User: Which surface of the Methylobacterium protein TonB does this nanobody cover?
TonB: MSSRLLTHGTVLLGLLLVPWPAQARTGVTPAVRNWLSALVTRIDAVDRTDRRGETRGAAGTVVVRVAIAPDGSVRQAEIESSSGSPGLDRRALRAVRGASPFKPPPAELLAETGVADLSVPVQFGP
Starting nanobody: DVQLQASGGGSVQAGGSLRLSCVASQNIQGFITMGWYRQVPGSQRERVALIFLEFPDYAGSVEGRFTISRDNAKNSIYLQMNNLKPEDSAVYYCRARGSGEYWGQGTQVTVSS

Folding the sequences together gives this model.
């Protein structure tokens, strides 16, 4: 069982201090990696400030399909893969939608469709 | 334009192991989310495992038994499946998502009791 004392990685600086090899392991450019890290941090921050208690203690993953416009606004957000919990599903959608606008996506994420169309696994843990 | 080739399926006894491979025709640097889904005939595809950035994510039914990994040098992702159960029998599809979405053709996994 891995003991993780890095739970205070909810702060952006904490994420940047994780000793993971950067771009070579993910296969993404530094611009994309930095943007995705900011995206994750933003969603987490919104979720933490929007604690309504409805899913307290529940665990699961909701995969949210999100389309993000060049200006960073969310154009579409929908459940791609349910957690099996309607409460967690609603919470995930609120966090993703409430995080709009994000920072503008890097150009390489816009190349095919003009939007950054992502499958974001939103994890809720014990 | 991007082709994903899944392989490594087969028949095994319950408790056995298999390793699935998915090779992309281009480098996988631009794919934000890659992973594996599975489908039993007559059912919807279900998520098995994903890699988002460097973080793996697993369906609850496979957590602790399956491990997803990524090898950028080989333009591949893998799914190591241990302690297989009959309910794991399905066609397994790899998927890559970035500026577009791509699916492999699938590879059959059959687990006998």
């Amino acid at each position: 069982m891995s003991s993780r004392l890095l739970t205070h990685g909810t702060v952006l600086l904490g994420l940047l201090l994780v000793p993971w090899p950067a771009q070579a392991r993910t296969g993404v450019t530094p611009a994309v990696r930095n943007w995705l890290s900011a995206l994750v941090t933003r969603i987490d921050a919104v979720d933490r400030t929007d604690r309504r208690g409805e899913t307290r203690g529940a665990a699961g993953t909701v995969v949210v399909r999100v389309a993000i416009a060049p200006d960073g606004s969310v154009r579409q957000a929908e459940i791609e893969s349910s957690s099996g919990s309607p409460g967690l599903d609603r919470r995930a959608l609120r966090a993703v939608r409430g995080a709009s606008p994000f920072k503008p996506p890097p150009a390489e994420l816009l190349a095919e469709t003009g939007v950054a169309d992502l499958s974001v696994p939103v994890q809720f843990g014990p | 334009d991007v082709q994903l080739q899944a392989s490594g399926g087969g028949s095994v006894q319950a408790g056995g192991s298999l390793r699935l491979s998915c090779v992309a025709s281009q480098n996988i640097q631009g794919f934000i989310t890659m992973g594996w889904y599975r489908q039993v005939p007559g059912s919807q595809r279900e998520r098995v495992a994903l890699i988002f950035l460097e973080f793996p994510d697993y369906a609850g039914s496979v957590e602790g038994r399956f491990t997803i990994s990524r090898d950028n040098a080989k333009n591949s992702i893998y799914l190591q499946m241990n302690n297989l159960k009959p309910e794991d029998s399905a066609v397994y599809y790899c998927r890559a998502r970035g500026s577009g979405e791509y699916w492999g053709q699938g590879t059959q996994v059959t687990v006998s009791s």

Model: It covers a group of strands bearing TonB's E80 and D117 to P121, a helix carrying R33 and L36, and nearby loops. Numbering runs sequentially along each chain, without an antibody scheme. All structures and binding outcomes here are computed, not measured.

User: What comes of the nanobody replacements T33→V, F52→H and Y102→V? T33 hydrogen-bonds to TonB's S119 backbone, F52 rests on its V40, V120 and P121, and Y102 hydrogen-bonds to its E112.

Model: The variant is predicted to bind worse than the start, our running best, and has no reliable pose. Losing two hydroxyls and making a hydrophobic contact polar could each contribute.

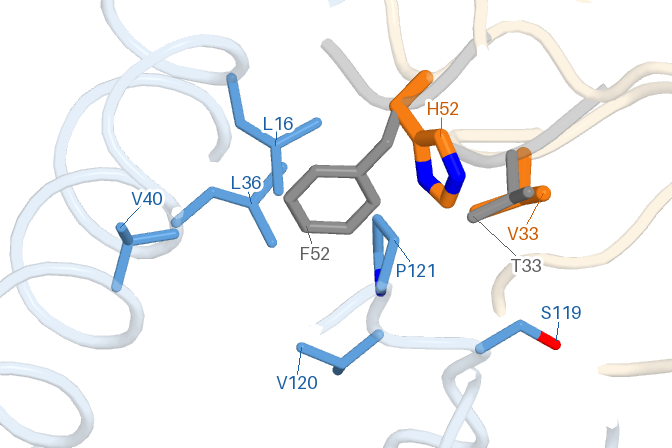
F52→H and T33→V near TonB's V40, S119 and P121, with old side chains gray, new ones orange and target residues blue. In every panel, a dashed line is a polar contact in that particular model; the description keeps to bonds found in a majority of the models.

User: Next come F31→H and E54→Q. F31 has no steady contact; E54, in CDR2, touches TonB's T26 and forms a salt bridge with its R33.

Model: Predicted binding is about the same, so the start stays. H31 makes no steady contact, while Q54 keeps the target's T26 without the bridge, suggesting that charge is dispensable here.

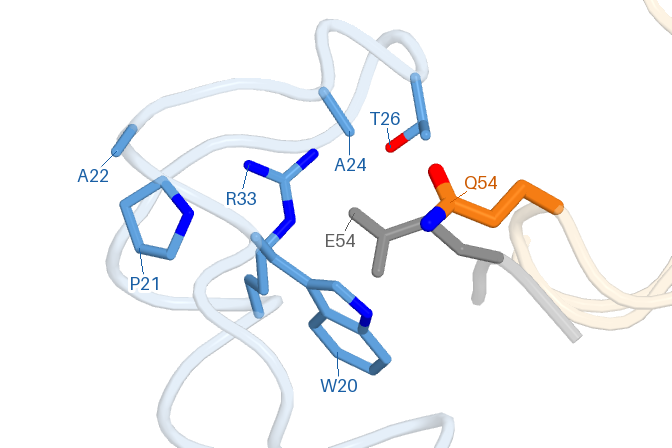
E54→Q near TonB's T26 and R33.

User: What about Q29→S, F52→Q and R95→S? Besides F52's hydrophobic contacts, Q29 touches TonB's G27, and R95, in CDR3, pairs with its E80 and hydrogen-bonds to its S119.

Model: This is expected to be a weaker binder. Its placement is uncertain, though smaller polar side chains may leave gaps.

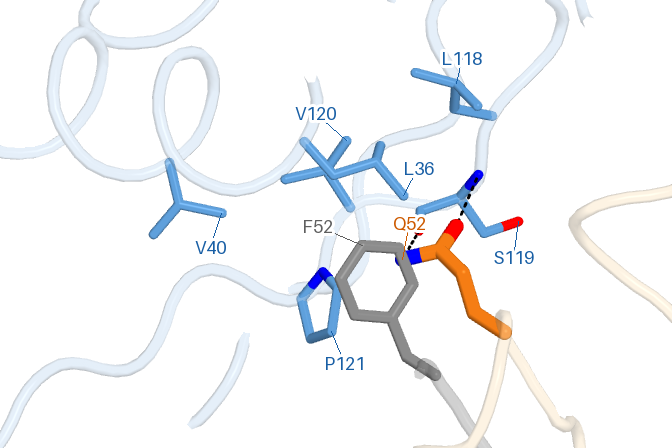
F52→Q near TonB's V40, V120 and P121.

User: And G30→N, F52→Y and R95→Y? G30 has no steady partner; the others hold the same hydrophobic patch and salt bridge.

Model: A predicted loss, with no dependable pose. Tyrosine's hydroxyl may suit that patch poorly, but its effect is not isolated.

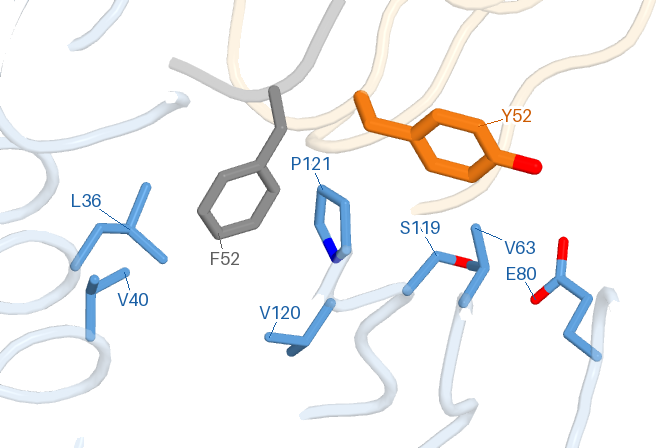
F52→Y near TonB's V40, V120 and P121.

User: How do I28→V, T33→V and F55→L fare? Only T33 has a steady contact, with TonB's S119.

Model: They are predicted to bind worse, without a settled pose. Both variants containing V33 lose, hinting that threonine's hydroxyl helps.

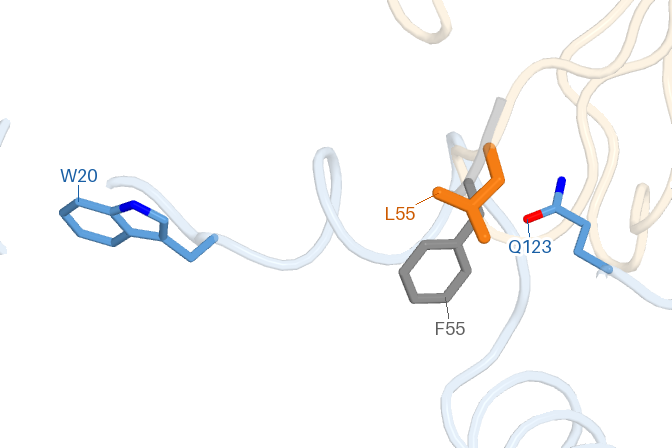
F55→L near TonB's W20 and Q123.

User: Consider I28→H, D57→M and R95→Y. I28 lacks steady contacts, D57 hydrogen-bonds to TonB's Q123, and R95 bonds with its E80 and S119.

Model: Little change is predicted, and the start remains. H28 grazes the target's T26 and G27, and M57 lies against its P121. Y95 hydrogen-bonds to both of arginine's partners, perhaps substituting for the charge.

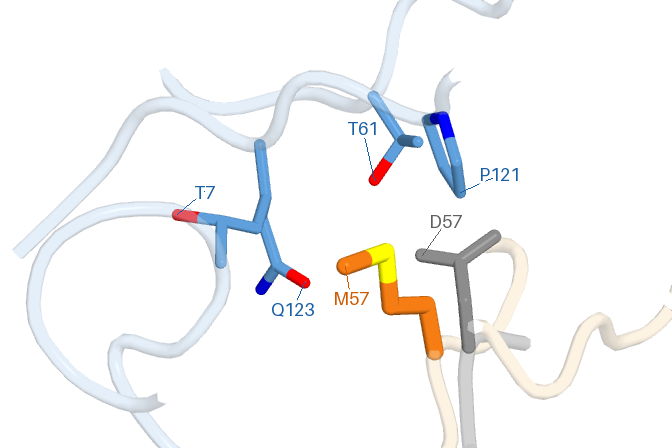
D57→M near TonB's P121 and Q123.

User: What happens with E54→W and S99→W? E54 meets TonB's T26 and R33, and S99, in CDR3, meets its L109 and E112.

Model: A weaker binder is expected. No clear pose emerges; either large ring might crowd its site.

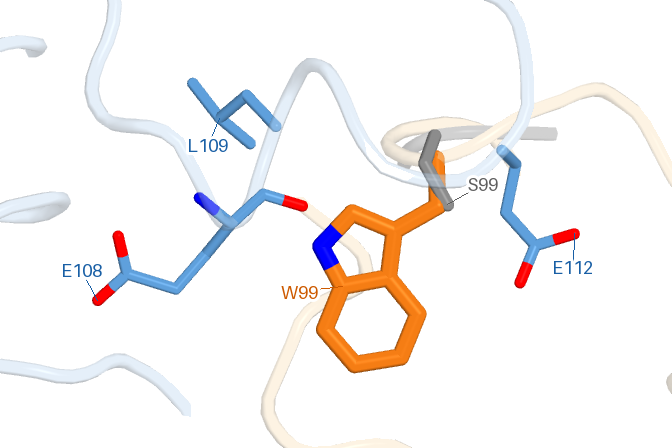
S99→W near TonB's E108, L109 and E112.

User: And E54→S and S99→G at those same contacts, with F55→Y, where there is no steady partner?

Model: That is a predicted loss, also without a trustworthy pose. The shorter residues may give up useful packing.

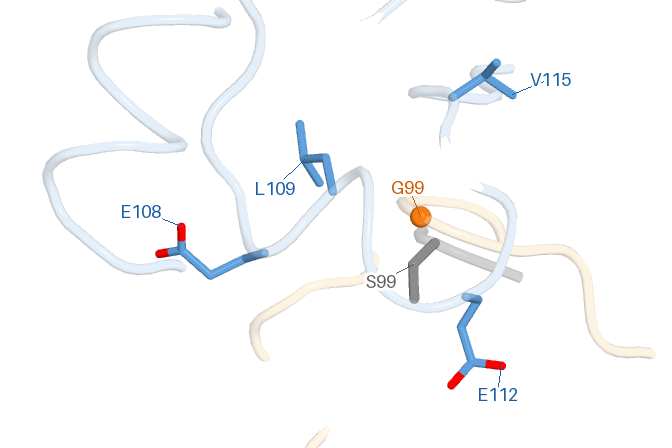
S99→G near TonB's L109 and E112.

User: What does R95→H do alone, replacing the arginine bonded to TonB's E80 and S119?

Model: It is predicted to bind far better and becomes the running best. H95 only brushes those residues, while the nanobody's R97 gains a salt bridge to the target's E80. Removing one arginine may free its neighbour to pair there, though the contacts hardly explain so large a gain.

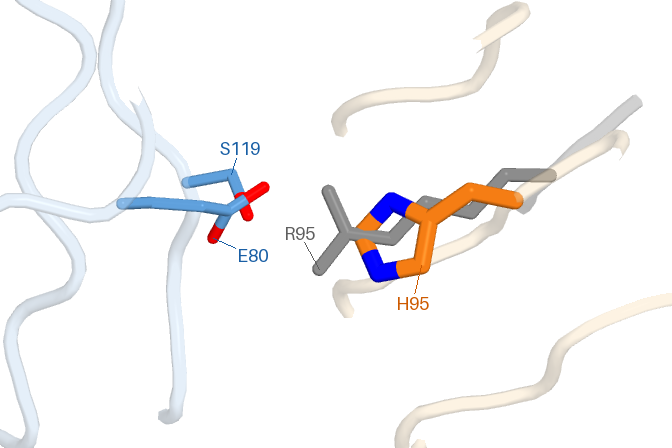
R95→H near TonB's E80 and S119.

User: Now L50→Q, F52→M and R97→K. L50 sits on TonB's V63, F52 on its hydrophobic patch, and R97 bridges its E80 and D117.

Model: A large loss is predicted, and the pose changes. Q50 grazes the target's R33, M52 lies against its R33, L36 and S37, and K97 has no steady contact. Altering two hydrophobic anchors probably unseats the nanobody.

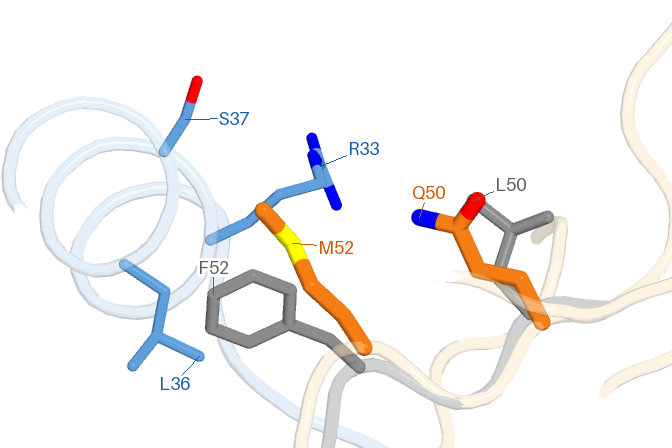
F52→M and L50→Q near TonB's R33, L36 and S37, with the old binder laid onto the new pose.

User: What about G30→S, M34→L and R97→K? The two CDR1 residues lack steady contacts, while R97 bridges TonB's E80 and D117.

Model: This is expected to be a stronger binder, and all three carry forward. K97 keeps the target's D117 and S119 but drops its E80; L34 has no steady contact. S30 brushes the target's G27 and V28, and Q29 gains backbone hydrogen bonds to its T26 and G27. CDR1 may sit better, but no single replacement can take credit.

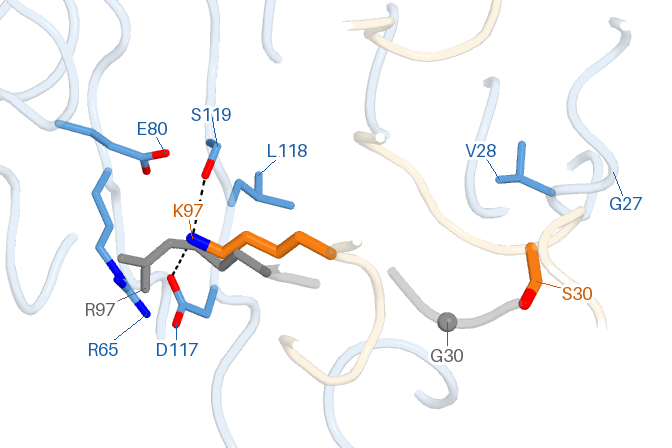
R97→K and G30→S near TonB's G27, V28, E80 and D117.

User: And F55→Y alone? F55 now rests against TonB's L15 and W20.

Model: Predicted binding holds about level, and F55 stays. Y55 has no steady contact, so that packing seems to add little.

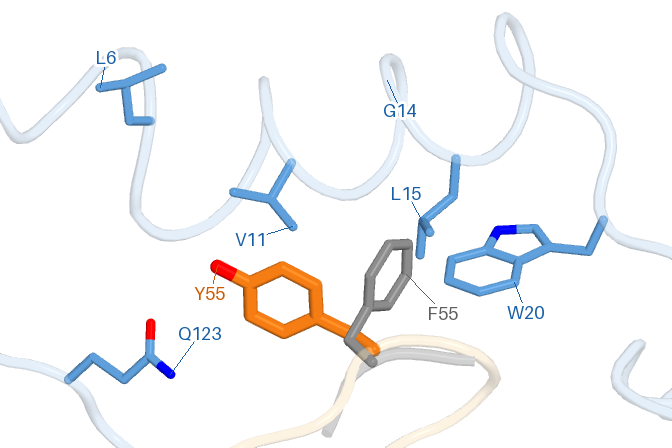
F55→Y near TonB's L15 and W20.

User: Next, F52→H and S99→T. F52 contacts TonB's V40 and P121; S99 skims its E108, L109 and E112.

Model: The variant is predicted to bind far worse and finds no reliable pose. A polar ring on hydrophobic ground is a plausible cause, though T99 may contribute.

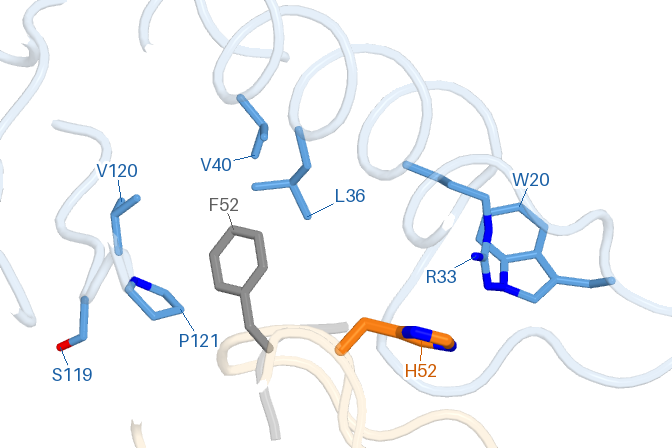
F52→H near TonB's V40 and P121.

User: How about F31→Y, G98→S and S99→D? These lightly touch TonB, respectively at T26 and V28, at D117, and around E112.

Model: Expect a much weaker binder. Y31 and S98 keep their light contacts, but D99 presses against the target's L109 and E112, where like charges probably repel. The nanobody's T33 also loses its backbone hydrogen bond partner.

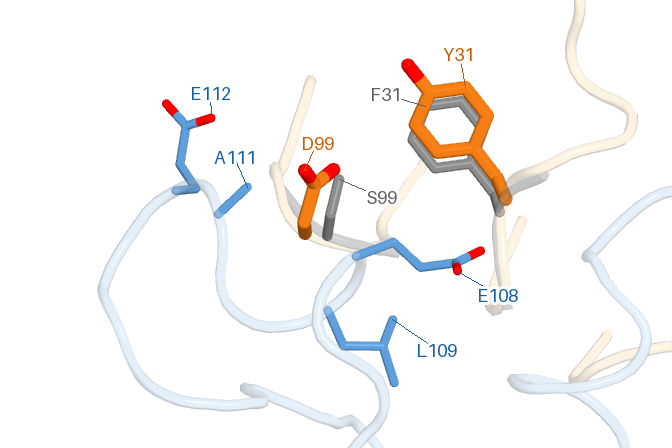
S99→D and F31→Y, with TonB's L109 and E112.

User: What of D57→N and H95→R? D57 hydrogen-bonds to TonB's T61 and Q123; H95 brushes its E80 and S119.

Model: A predicted gain makes this the running best. N57 only packs against the target's T61, while R95 regains its bonds to TonB's E80 and S119. Arginine may help now because K97, unlike R97, leaves that acid free, although N57 could also matter.

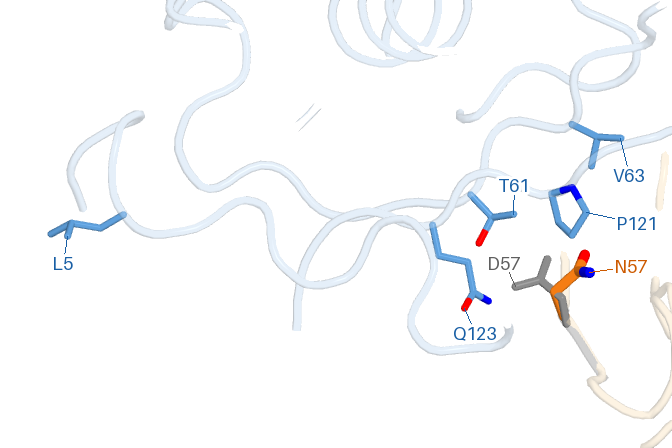
D57→N near TonB's T61 and Q123.

User: Then E54→Y and R95→E? E54 now contacts TonB's W20, R25, T26 and R33, and R95 bridges its E80.

Model: Binding is predicted to be far worse. Y54 contacts the target's A24 instead, and E95 faces its E80 with a like charge. Repulsion and lost loop contacts probably both count.

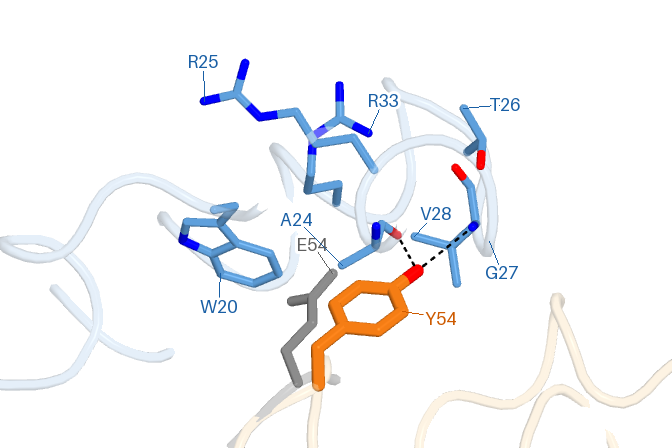
E54→Y near TonB's A24, T26 and R33.

User: And I32→V with E54→S? I32 nestles against TonB's V32, L36 and L109, while E54 holds its loop and R33.

Model: The pair brings a predicted loss. The new valine reaches only the target's L36, and S54 has no steady contact. Both seem too short.

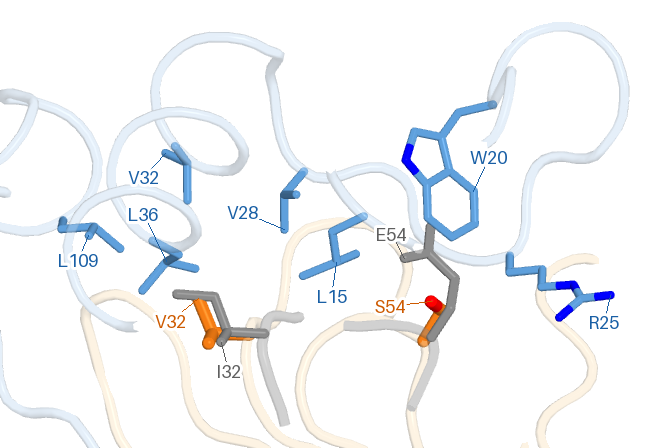
E54→S and I32→V near TonB's W20, V32, L36 and L109.

User: What about L50→G and F52→A, which cover TonB's V63 and P121?

Model: A far weaker binder is expected, with no dependable pose. Stripping both side chains probably hollows out the hydrophobic contact.

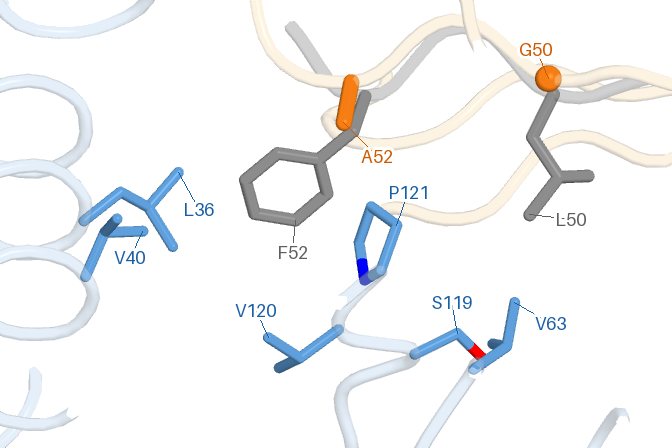
F52→A and L50→G near TonB's V63 and P121.

User: Which design is best overall, and what does this target want?

Model: The best carries G30→S, M34→L, D57→N and R97→K, with R95 restored. Its modelled interface is confident, and it is predicted to bind far better than the start.
Final nanobody: DVQLQASGGGSVQAGGSLRLSCVASQNIQSFITLGWYRQVPGSQRERVALIFLEFPNYAGSVEGRFTISRDNAKNSIYLQMNNLKPEDSAVYYCRAKGSGEYWGQGTQVTVSS

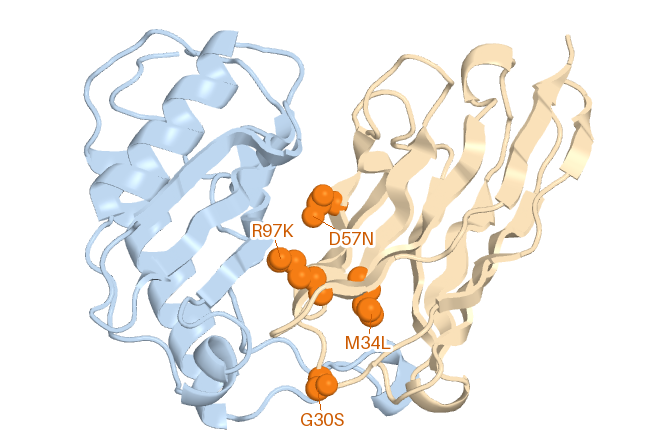
The final complex, with TonB pale blue, the nanobody pale orange and side chains differing from the start as orange spheres.

The predictions favor substantial hydrophobic side chains at nanobody positions 32, 50 and 52, against TonB's L36, V63 and P121. Every variant replacing F52 loses, though none changes it alone. They favor a long polar residue, glutamate or glutamine, at 54 beside the target's T26, and a positive partner for each of its acids E80 and D117, supplied by R95 and K97. Position 95 depends on context, with histidine preferred to arginine beside R97. Serine appears to suit 99, while 55 tolerates tyrosine. They argue against shrinking the hydrophobic anchors, making them polar, or placing acids at 95 and 99, opposite TonB's E80 and E112.